Researcher: The target is isoform 3 of centromere protein K: MVLSTIQSKNEKLKEDLEREQQWLDEQQQILDTLNVLNSDVENQVVTLTESRIFNELTTKIRGIKEFKEKLLLTLGAFLDNHFPLPEASTPKKRKNIQDSNAQLITLNEILEMLINRMFDVPHDPYVKIRDSFWPPYIELLLRYGIALRHPEDPSQIRTSCMVGACGDQKSHH
The starting minibinder is: MEKKEEEEKEEEFEKYLKKFLHIILKGLEEILESYGGYSPEEIEKFAKITKIVISIFFKLFKNKQ

A model of the two together, with the target as the first chain:
């Protein structure tokens, strides 16, 4: 009885050791595969990089631009339907009429400027407020936290929500 | 009557939300089907424009009503 118990424990220990050895072998095979893959990538990068990377970059740039355009078009349709400029809808007294609305741009156009500025010039994402910007739109964007004023120049605004910068803090580039 | 106005508001919200989700899902499918073909910076641009557009839509739609 005692001898058979010791023999049984020895067999279990051998099985455990074999499983651990197999696990180590599997880890080593993974490392070897990664090393071979890394070597293959370095050897092939010189040959394929110029052609493949150019094609991939061109395709990716086109895909991101098309995606951005589709999102902005859908947003623009919403904005134009729900936040239109007051087309002479403001009650006008003929002798008090000003041309202040004559060359205003839409809310969609303002937002498109802010969004494009952030992507095109991410280190300086501010846009100057122009006479064509309808002041109630600027108030709307600031009130709801869609835009932020420049801390030293209130005539400049930017989009407020960015990756890691959503809120009241500014990111430096 | 208040119920009817709220239903119209929710239908309009759902209309635009479905359009945004369709575009976003198509973009995600492209990234996933070509995984490893987009750099982390390109994926970040996708996420950034998506977050900005959706944030603007929710902020303006919720308060427009």
């Amino acid at each position: 009885m005692v001898l058979s118990t010791i023999q049984s424990k020895n067999e279990k220990l051998k099985e455990d050791l074999e499983r651990e050895q197999q696990w180590l072998d599997e880890q080593q095979q993974i490392l070897d595969t990664l090393n071979v893959l890394n070597s293959d990538v370095e050897n092939q990068v010189v040959t394929l990089t110029e052609s493949r990377i150019f094609n991939e970059l061109t395709t990716k740039i086109r895909g991101i631009k098309e995606f951005k355009e589709k999102l902005l078009l859908t947003l623009g349709a919403f904005l134009d339907n729900h936040f239109p400029l007051p087309e002479a809808s403001t009650p006008k007294k003929r002798k008090n009429i000003q041309d202040s609305n004559a060359q205003l741009i839409t809310l969609n156009e303002i937002l498109e400027m802010l969004i494009n500025r952030m992507f095109d010039v991410p280190h300086d994402p501010y846009v100057k407020i122009r006479d064509s910007f309808w002041p109630p739109y600027i108030e709307l964007l600031l009130r709801y936290g869609i835009a932020l004023r420049h801390p030293e120049d209130p005539s400049q605004i930017r989009t407020s929500c960015m990756v890691g910068a959503c809120g009241d803090q500014k990111s430096h580039h | 009557m208040e119920k009817k106005e709220e239903e119209e508001k929710e239908e309009e919200f759902e209309k635009y939300l479905k359009k945004f989700l369709h575009i976003i899902l198509k973009g995600l499918e492209e990234i996933l089907e070509s995984y490893g073909g987009y750099s982390p910076e390109e994926i970040e641009k996708f996420a950034k424009i998506t977050k900005i557009v959706i944030s603007i839509f929710f902020k303006l739609f919720k308060n427009k009503q």
How does it sit?

Modeller: Every structure and outcome here is predicted, with no binding measurements behind it. The binder lays two helices against the target. The first uses Y16, F20 and I23 to cover the target helix around F67 to F78. The second runs I49, I52, V53, I56, F57 and L60 along a hydrophobic surface that includes target L71, L75, F78, I115 and I146.

Researcher: What is the expected effect of E44→P + I49→V?

Modeller: Binding is expected to diminish sharply, and the mutant's placement is uncertain. Binder E44 has no lasting contact, while I49 rests on target F67, K68, L71 and F119. Proline may disrupt the second helix and valine may underfill the site, but their effects can't be separated.

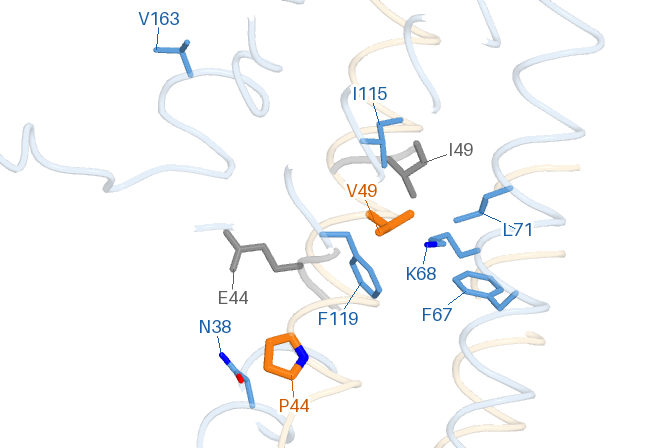
I49→V + E44→P near target F67, L71 and F119, with old side chains gray, new ones orange and target residues blue. Only one of the repeated predictions is pictured each time, with dashes for its possible hydrogen bonds; the discussion ignores those that don't recur across predictions.

Researcher: Judge N63→A: does predicted binding drop?

Modeller: No, it climbs a long way, and this mutant becomes the baseline. Both side chains touch target Y144, so the contacts don't explain the gain. The binder shifts, and small, helix-favoring alanine may suit the aromatic ring better than a polar amide does.

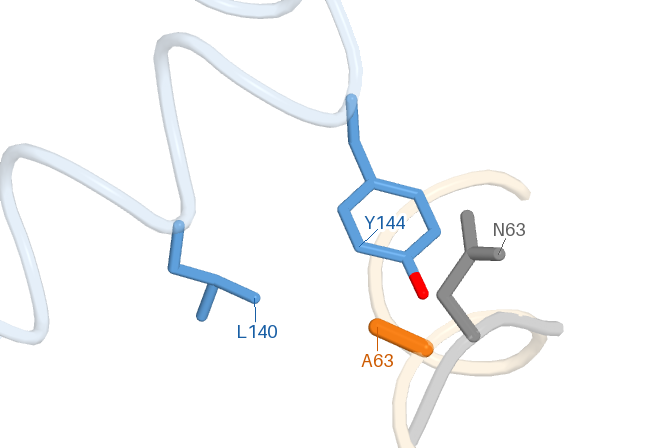
N63→A by target L140 and Y144, with the old binder overlaid on the new pose.

Researcher: Up, down or flat: predicted binding after F57→L + L60→M?

Modeller: Far down. Binder L57 still meets target F78, and M60 adds target L79 and L107 to leucine's partners, F83, L140 and I146. But the binder moves, its K59 leaving target Y144 and its F61 leaving F78. Reaching more residues need not mean fitting better.

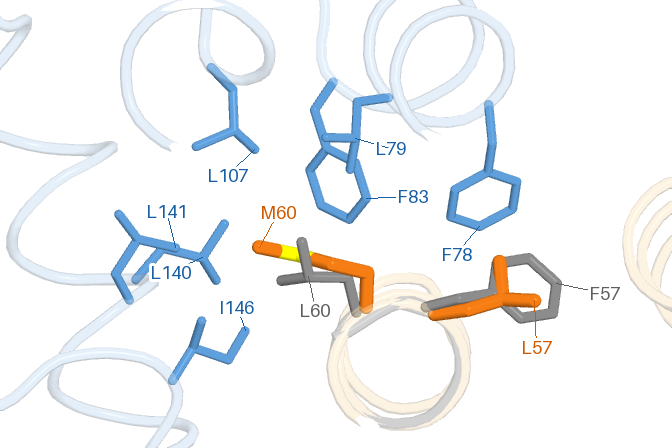
L60→M + F57→L among target F78, F83 and I146, with the old binder overlaid on the new pose.

Researcher: Is binding lost with K9→I?

Modeller: No, it's predicted to be preserved, with the baseline unchanged. The pose moves, but neither side chain engages the target from this part of the first helix.

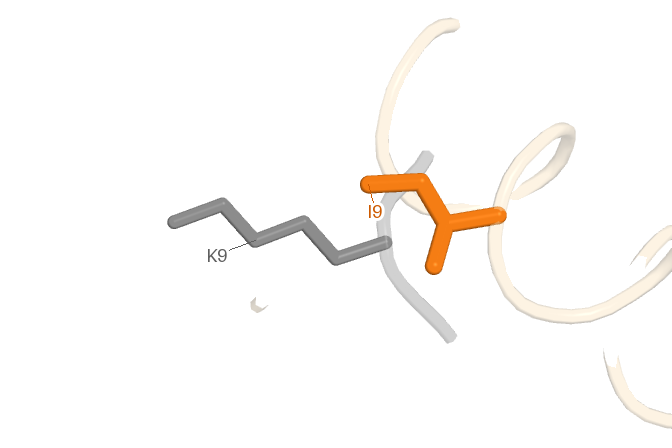
K9→I, with no target residue near enough to draw.

Researcher: What should L25→I + L60→F do?

Modeller: It is expected to diminish binding greatly. Binder position 25 gives up only a glancing touch on target L37. F60 spreads to target L79, L107 and L111, while binder K48 loses target M118 and F61 loses target F78. The ring may be too bulky for the pocket, though it isn't tested alone.

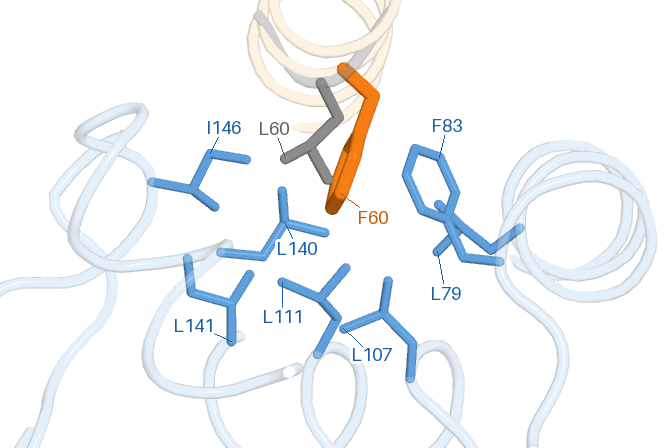
L60→F among target L79, F83, L107 and L111, with the old binder overlaid on the new pose.

Researcher: Does binding drop with I24→T?

Modeller: No, it holds steady in the prediction, and the baseline stays. Binder I24 only grazes target F67 and L71, so polar threonine has little to lose. The shifted binder gains contacts around target V163 to A165, but its K59 loses a hydrogen bond to the target's G145 backbone.

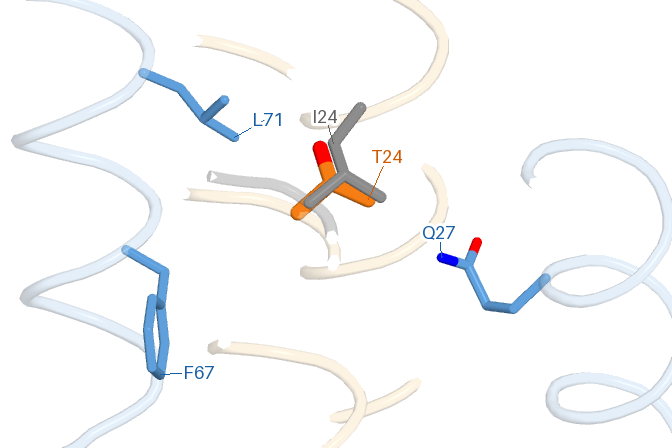
I24→T near target F67 and L71.

Researcher: Up, down or flat for L60→A?

Modeller: Down, by the prediction. Alanine keeps target F83 but can't reach L140 or I146. Binder A63 picks up L140 as the pose adjusts, which apparently doesn't compensate for the emptier hydrophobic pocket.

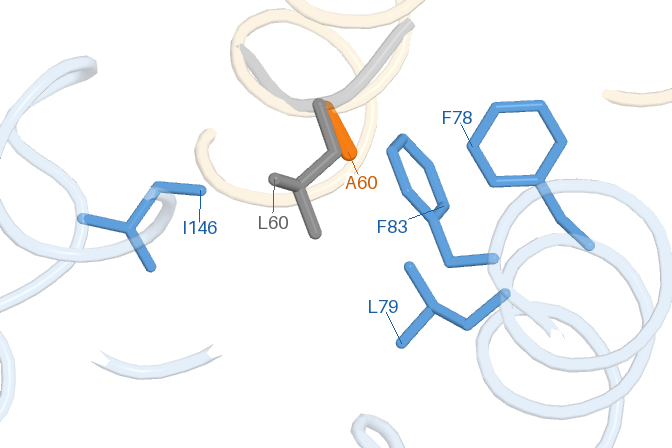
L60→A near target F83 and I146, with the old binder overlaid on the new pose.

Researcher: Is binding lost with F46→L + K62→E?

Modeller: No, predicted binding is preserved, and neither mutation is kept. Binder L46 retains the contact with target F67 and adds I64, so an aromatic ring seems optional here. The charge reversal at binder position 62 lies clear of the target.

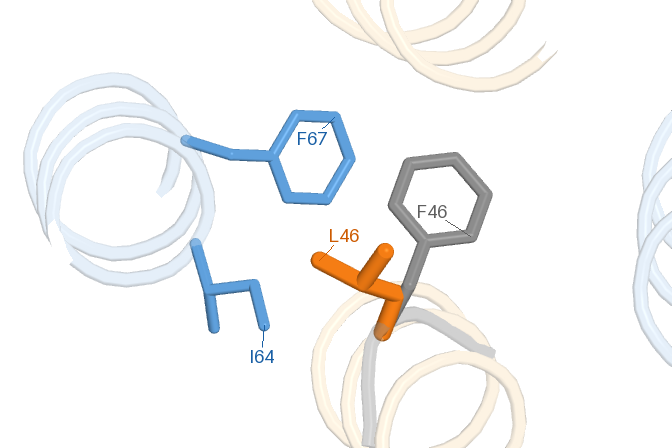
F46→L beside target I64 and F67, with the old binder overlaid on the new pose.

Researcher: What is expected from G27→M + K48→Q?

Modeller: It is expected to enhance binding, and both mutations join the baseline. Binder G27 hardly reaches target F67, whereas methionine lies against G63 and F67. Binder Q48 keeps target F119 but lets go of M118. The binder also resettles, bringing its I24 onto target F67 and its K45 onto target I64. Filling the space beside glycine is a plausible cause, but neither mutation can be credited alone.

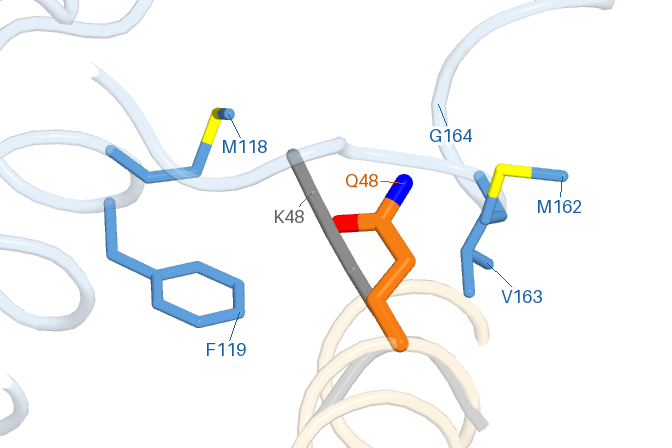
K48→Q near target M118 and F119.

Researcher: Judge E12→D: does binding drop?

Modeller: No, the model has it holding steady, so E12 stays. The shorter aspartate no longer leans on target H82 but still hydrogen-bonds to it, which may be enough at this edge.

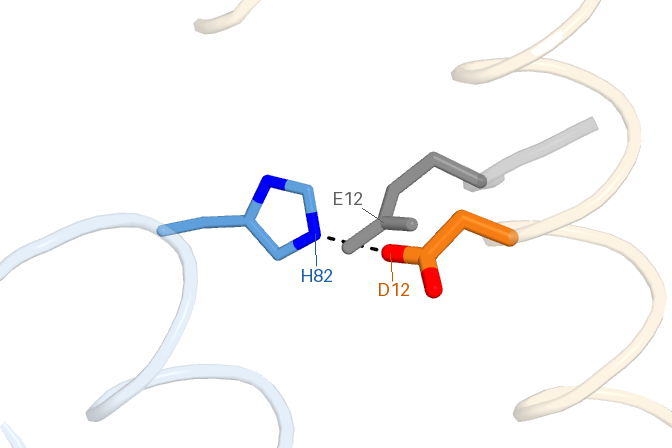
E12→D beside target H82.

Researcher: Which way does binding go after E42→L + F57→L?

Modeller: Steeply down in the prediction, which can't place this mutant reliably. In the baseline, binder E42 touches target I64 and F57 touches target F78. Both mutants with L57 have fared badly, which casts suspicion on losing the ring, though each carries another mutation.

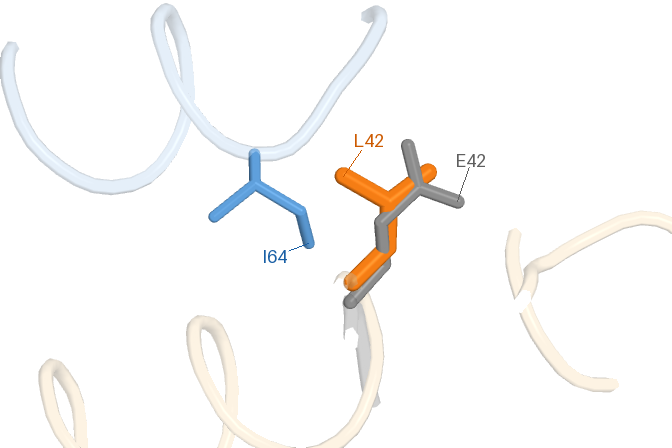
E42→L near target I64, with the mutant overlaid on the earlier pose.

Researcher: Is binding lost with F20→M?

Modeller: No, it's expected to be preserved, leaving the baseline as it is. Methionine covers the same target L71, T74 and L75, suggesting that a flexible hydrophobic chain can stand in for this ring.

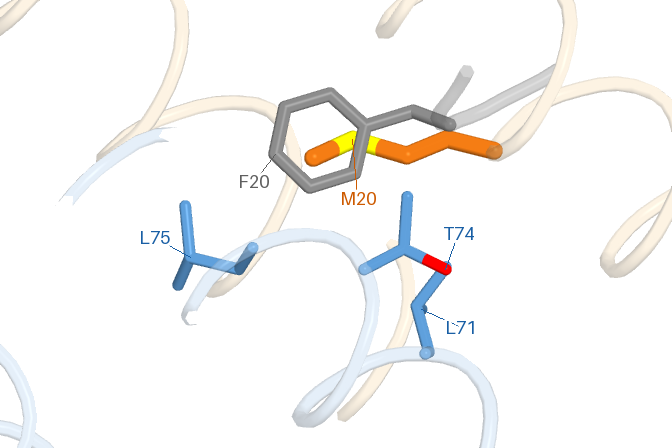
F20→M against target L71, T74 and L75.

Researcher: What is the expected effect of F57→L + L60→M on the present baseline?

Modeller: Binding is expected to diminish. Binder L57 keeps target F78 and M60 again extends to target L79 and L107, while binder F61 loses F78 and K26 loses target I61. The pair seems to unsettle the packing around F78 on either baseline.

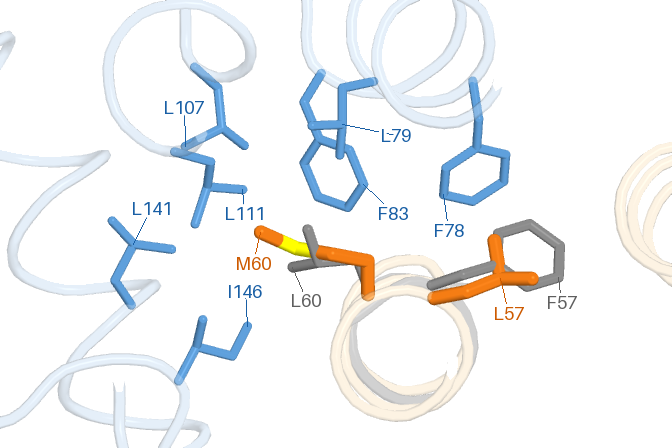
L60→M + F57→L among target F78, L79, F83 and L107.

Researcher: Does binding drop with L17→F + Q48→M?

Modeller: No, it's modelled as steady, and the baseline stands. Binder position 17 stays off the target. M48 adds target M118 alongside F119, while binder K45 loses target I64. Extra hydrophobic contact at 48 brings no evident benefit.

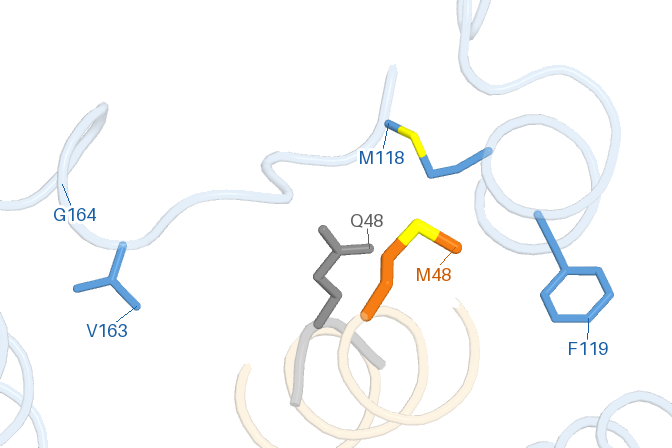
Q48→M beside target M118 and F119.

Researcher: Up, down or flat after F57→H?

Modeller: Predicted far down, with no dependable pose from which to read new contacts. This mutation isolates binder F57, which sits against target F78. Histidine keeps a ring but is smaller and polar, so the site probably needs a large, nonpolar aromatic group, consistent with the L57 mutants.

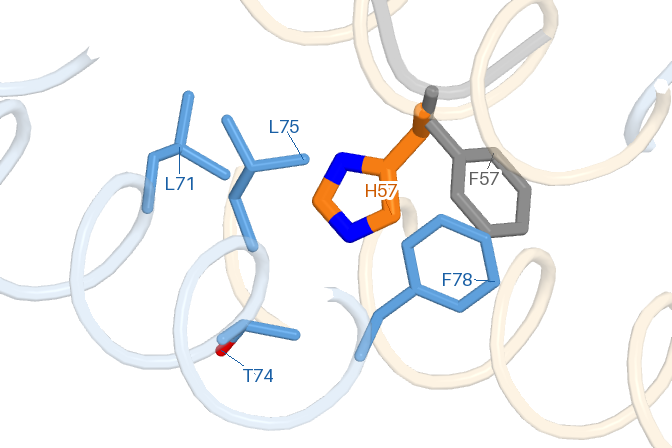
F57→H near target L75 and F78, with the mutant overlaid on the earlier pose.

Researcher: Is binding lost with L60→A on this baseline?

Modeller: Yes, predicted binding declines severely, and the binder's position becomes doubtful. Removing most of the leucine presumably leaves a cavity among target F83, L140 and I146, as the earlier alanine mutant suggests.

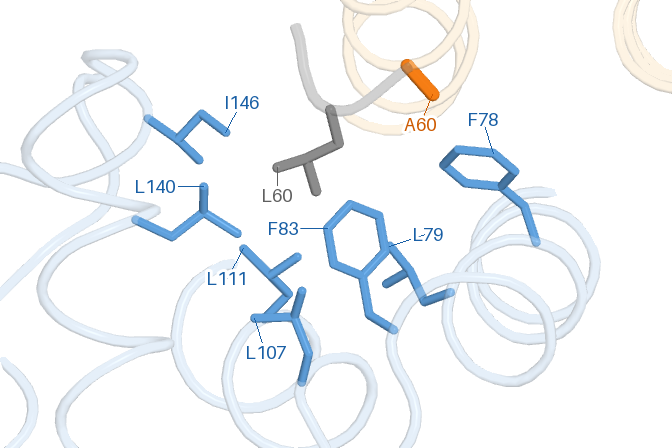
L60→A near target F83, L140 and I146, with the mutant overlaid on the earlier pose.

Researcher: What should I23→L + V53→I do?

Modeller: It is expected to have essentially no effect, so neither mutation carries forward. Binder L23 keeps target K70 and L71 but loses F67, while I53 adds target L72 to L71 and L75. Both swaps may be tolerated, or they may offset each other.

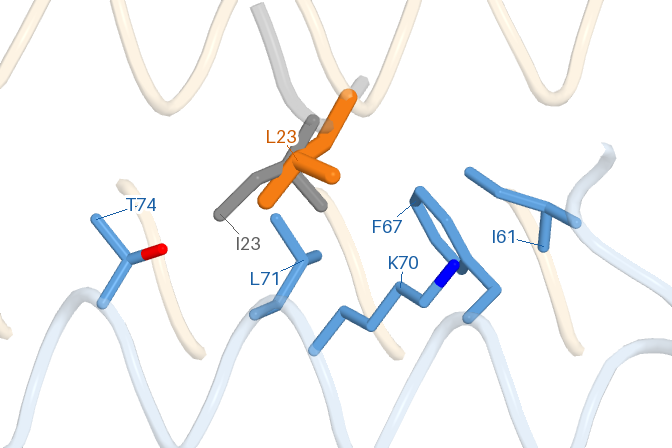
I23→L near target F67, K70 and L71.

Researcher: Judge E12→D + F61→Y: does binding drop?

Modeller: No, computed binding holds steady, and the baseline is retained. Binder D12 again hydrogen-bonds to target H82. Y61 only brushes target F78, where F61 sits firmly, so that contact looks dispensable.

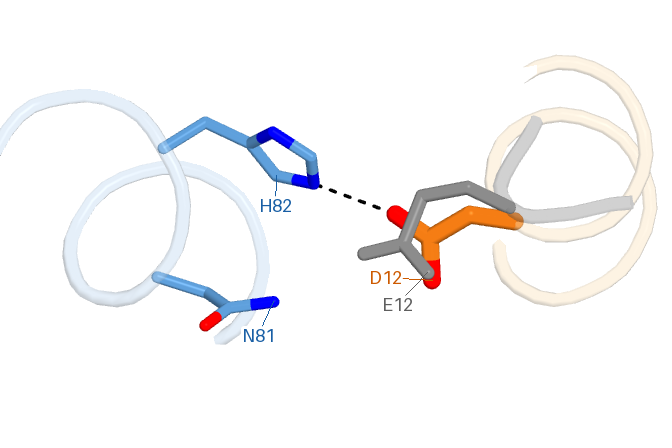
E12→D near target N81 and H82, with the old binder overlaid on the new pose.

Researcher: Which design comes out best overall?

Modeller: The one with G27→M + K48→Q + N63→A. It is predicted to bind far better than the start, and its interface is modelled with confidence.
Its sequence is: MEKKEEEEKEEEFEKYLKKFLHIILKMLEEILESYGGYSPEEIEKFAQITKIVISIFFKLFKAKQ

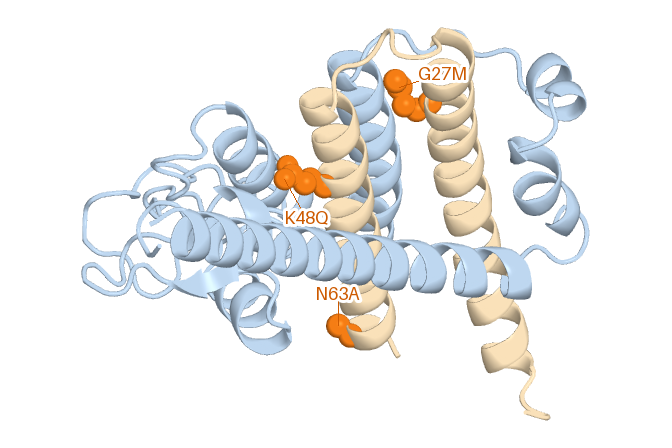
The whole final complex, with the target pale blue, the binder pale orange and side chains changed from the start as orange spheres.

Researcher: What does this target want from a binder?

Modeller: The predictions favor a continuous hydrophobic face, most sensitive toward the end of the binder's second helix. They favor phenylalanine at binder 57 against target F78, leucine at 60 among target F83, L140 and I146, and alanine over asparagine at 63 beside target Y144. Methionine at binder 27, against target G63 and F67, helps in combination with glutamine at 48.

Binder positions 20, 23, 46, 49, 52, 53 and 56 supply the remaining nonpolar packing, and 20, 23, 46 and 53 appear to accept other hydrophobic side chains. Either acidic residue at binder 12 can hydrogen-bond to target H82.

The predictions argue against histidine at binder 57 and alanine at 60. Leucine at 57, methionine or phenylalanine at 60, and proline at 44 with valine at 49 also look best avoided, though that evidence comes only from paired mutations.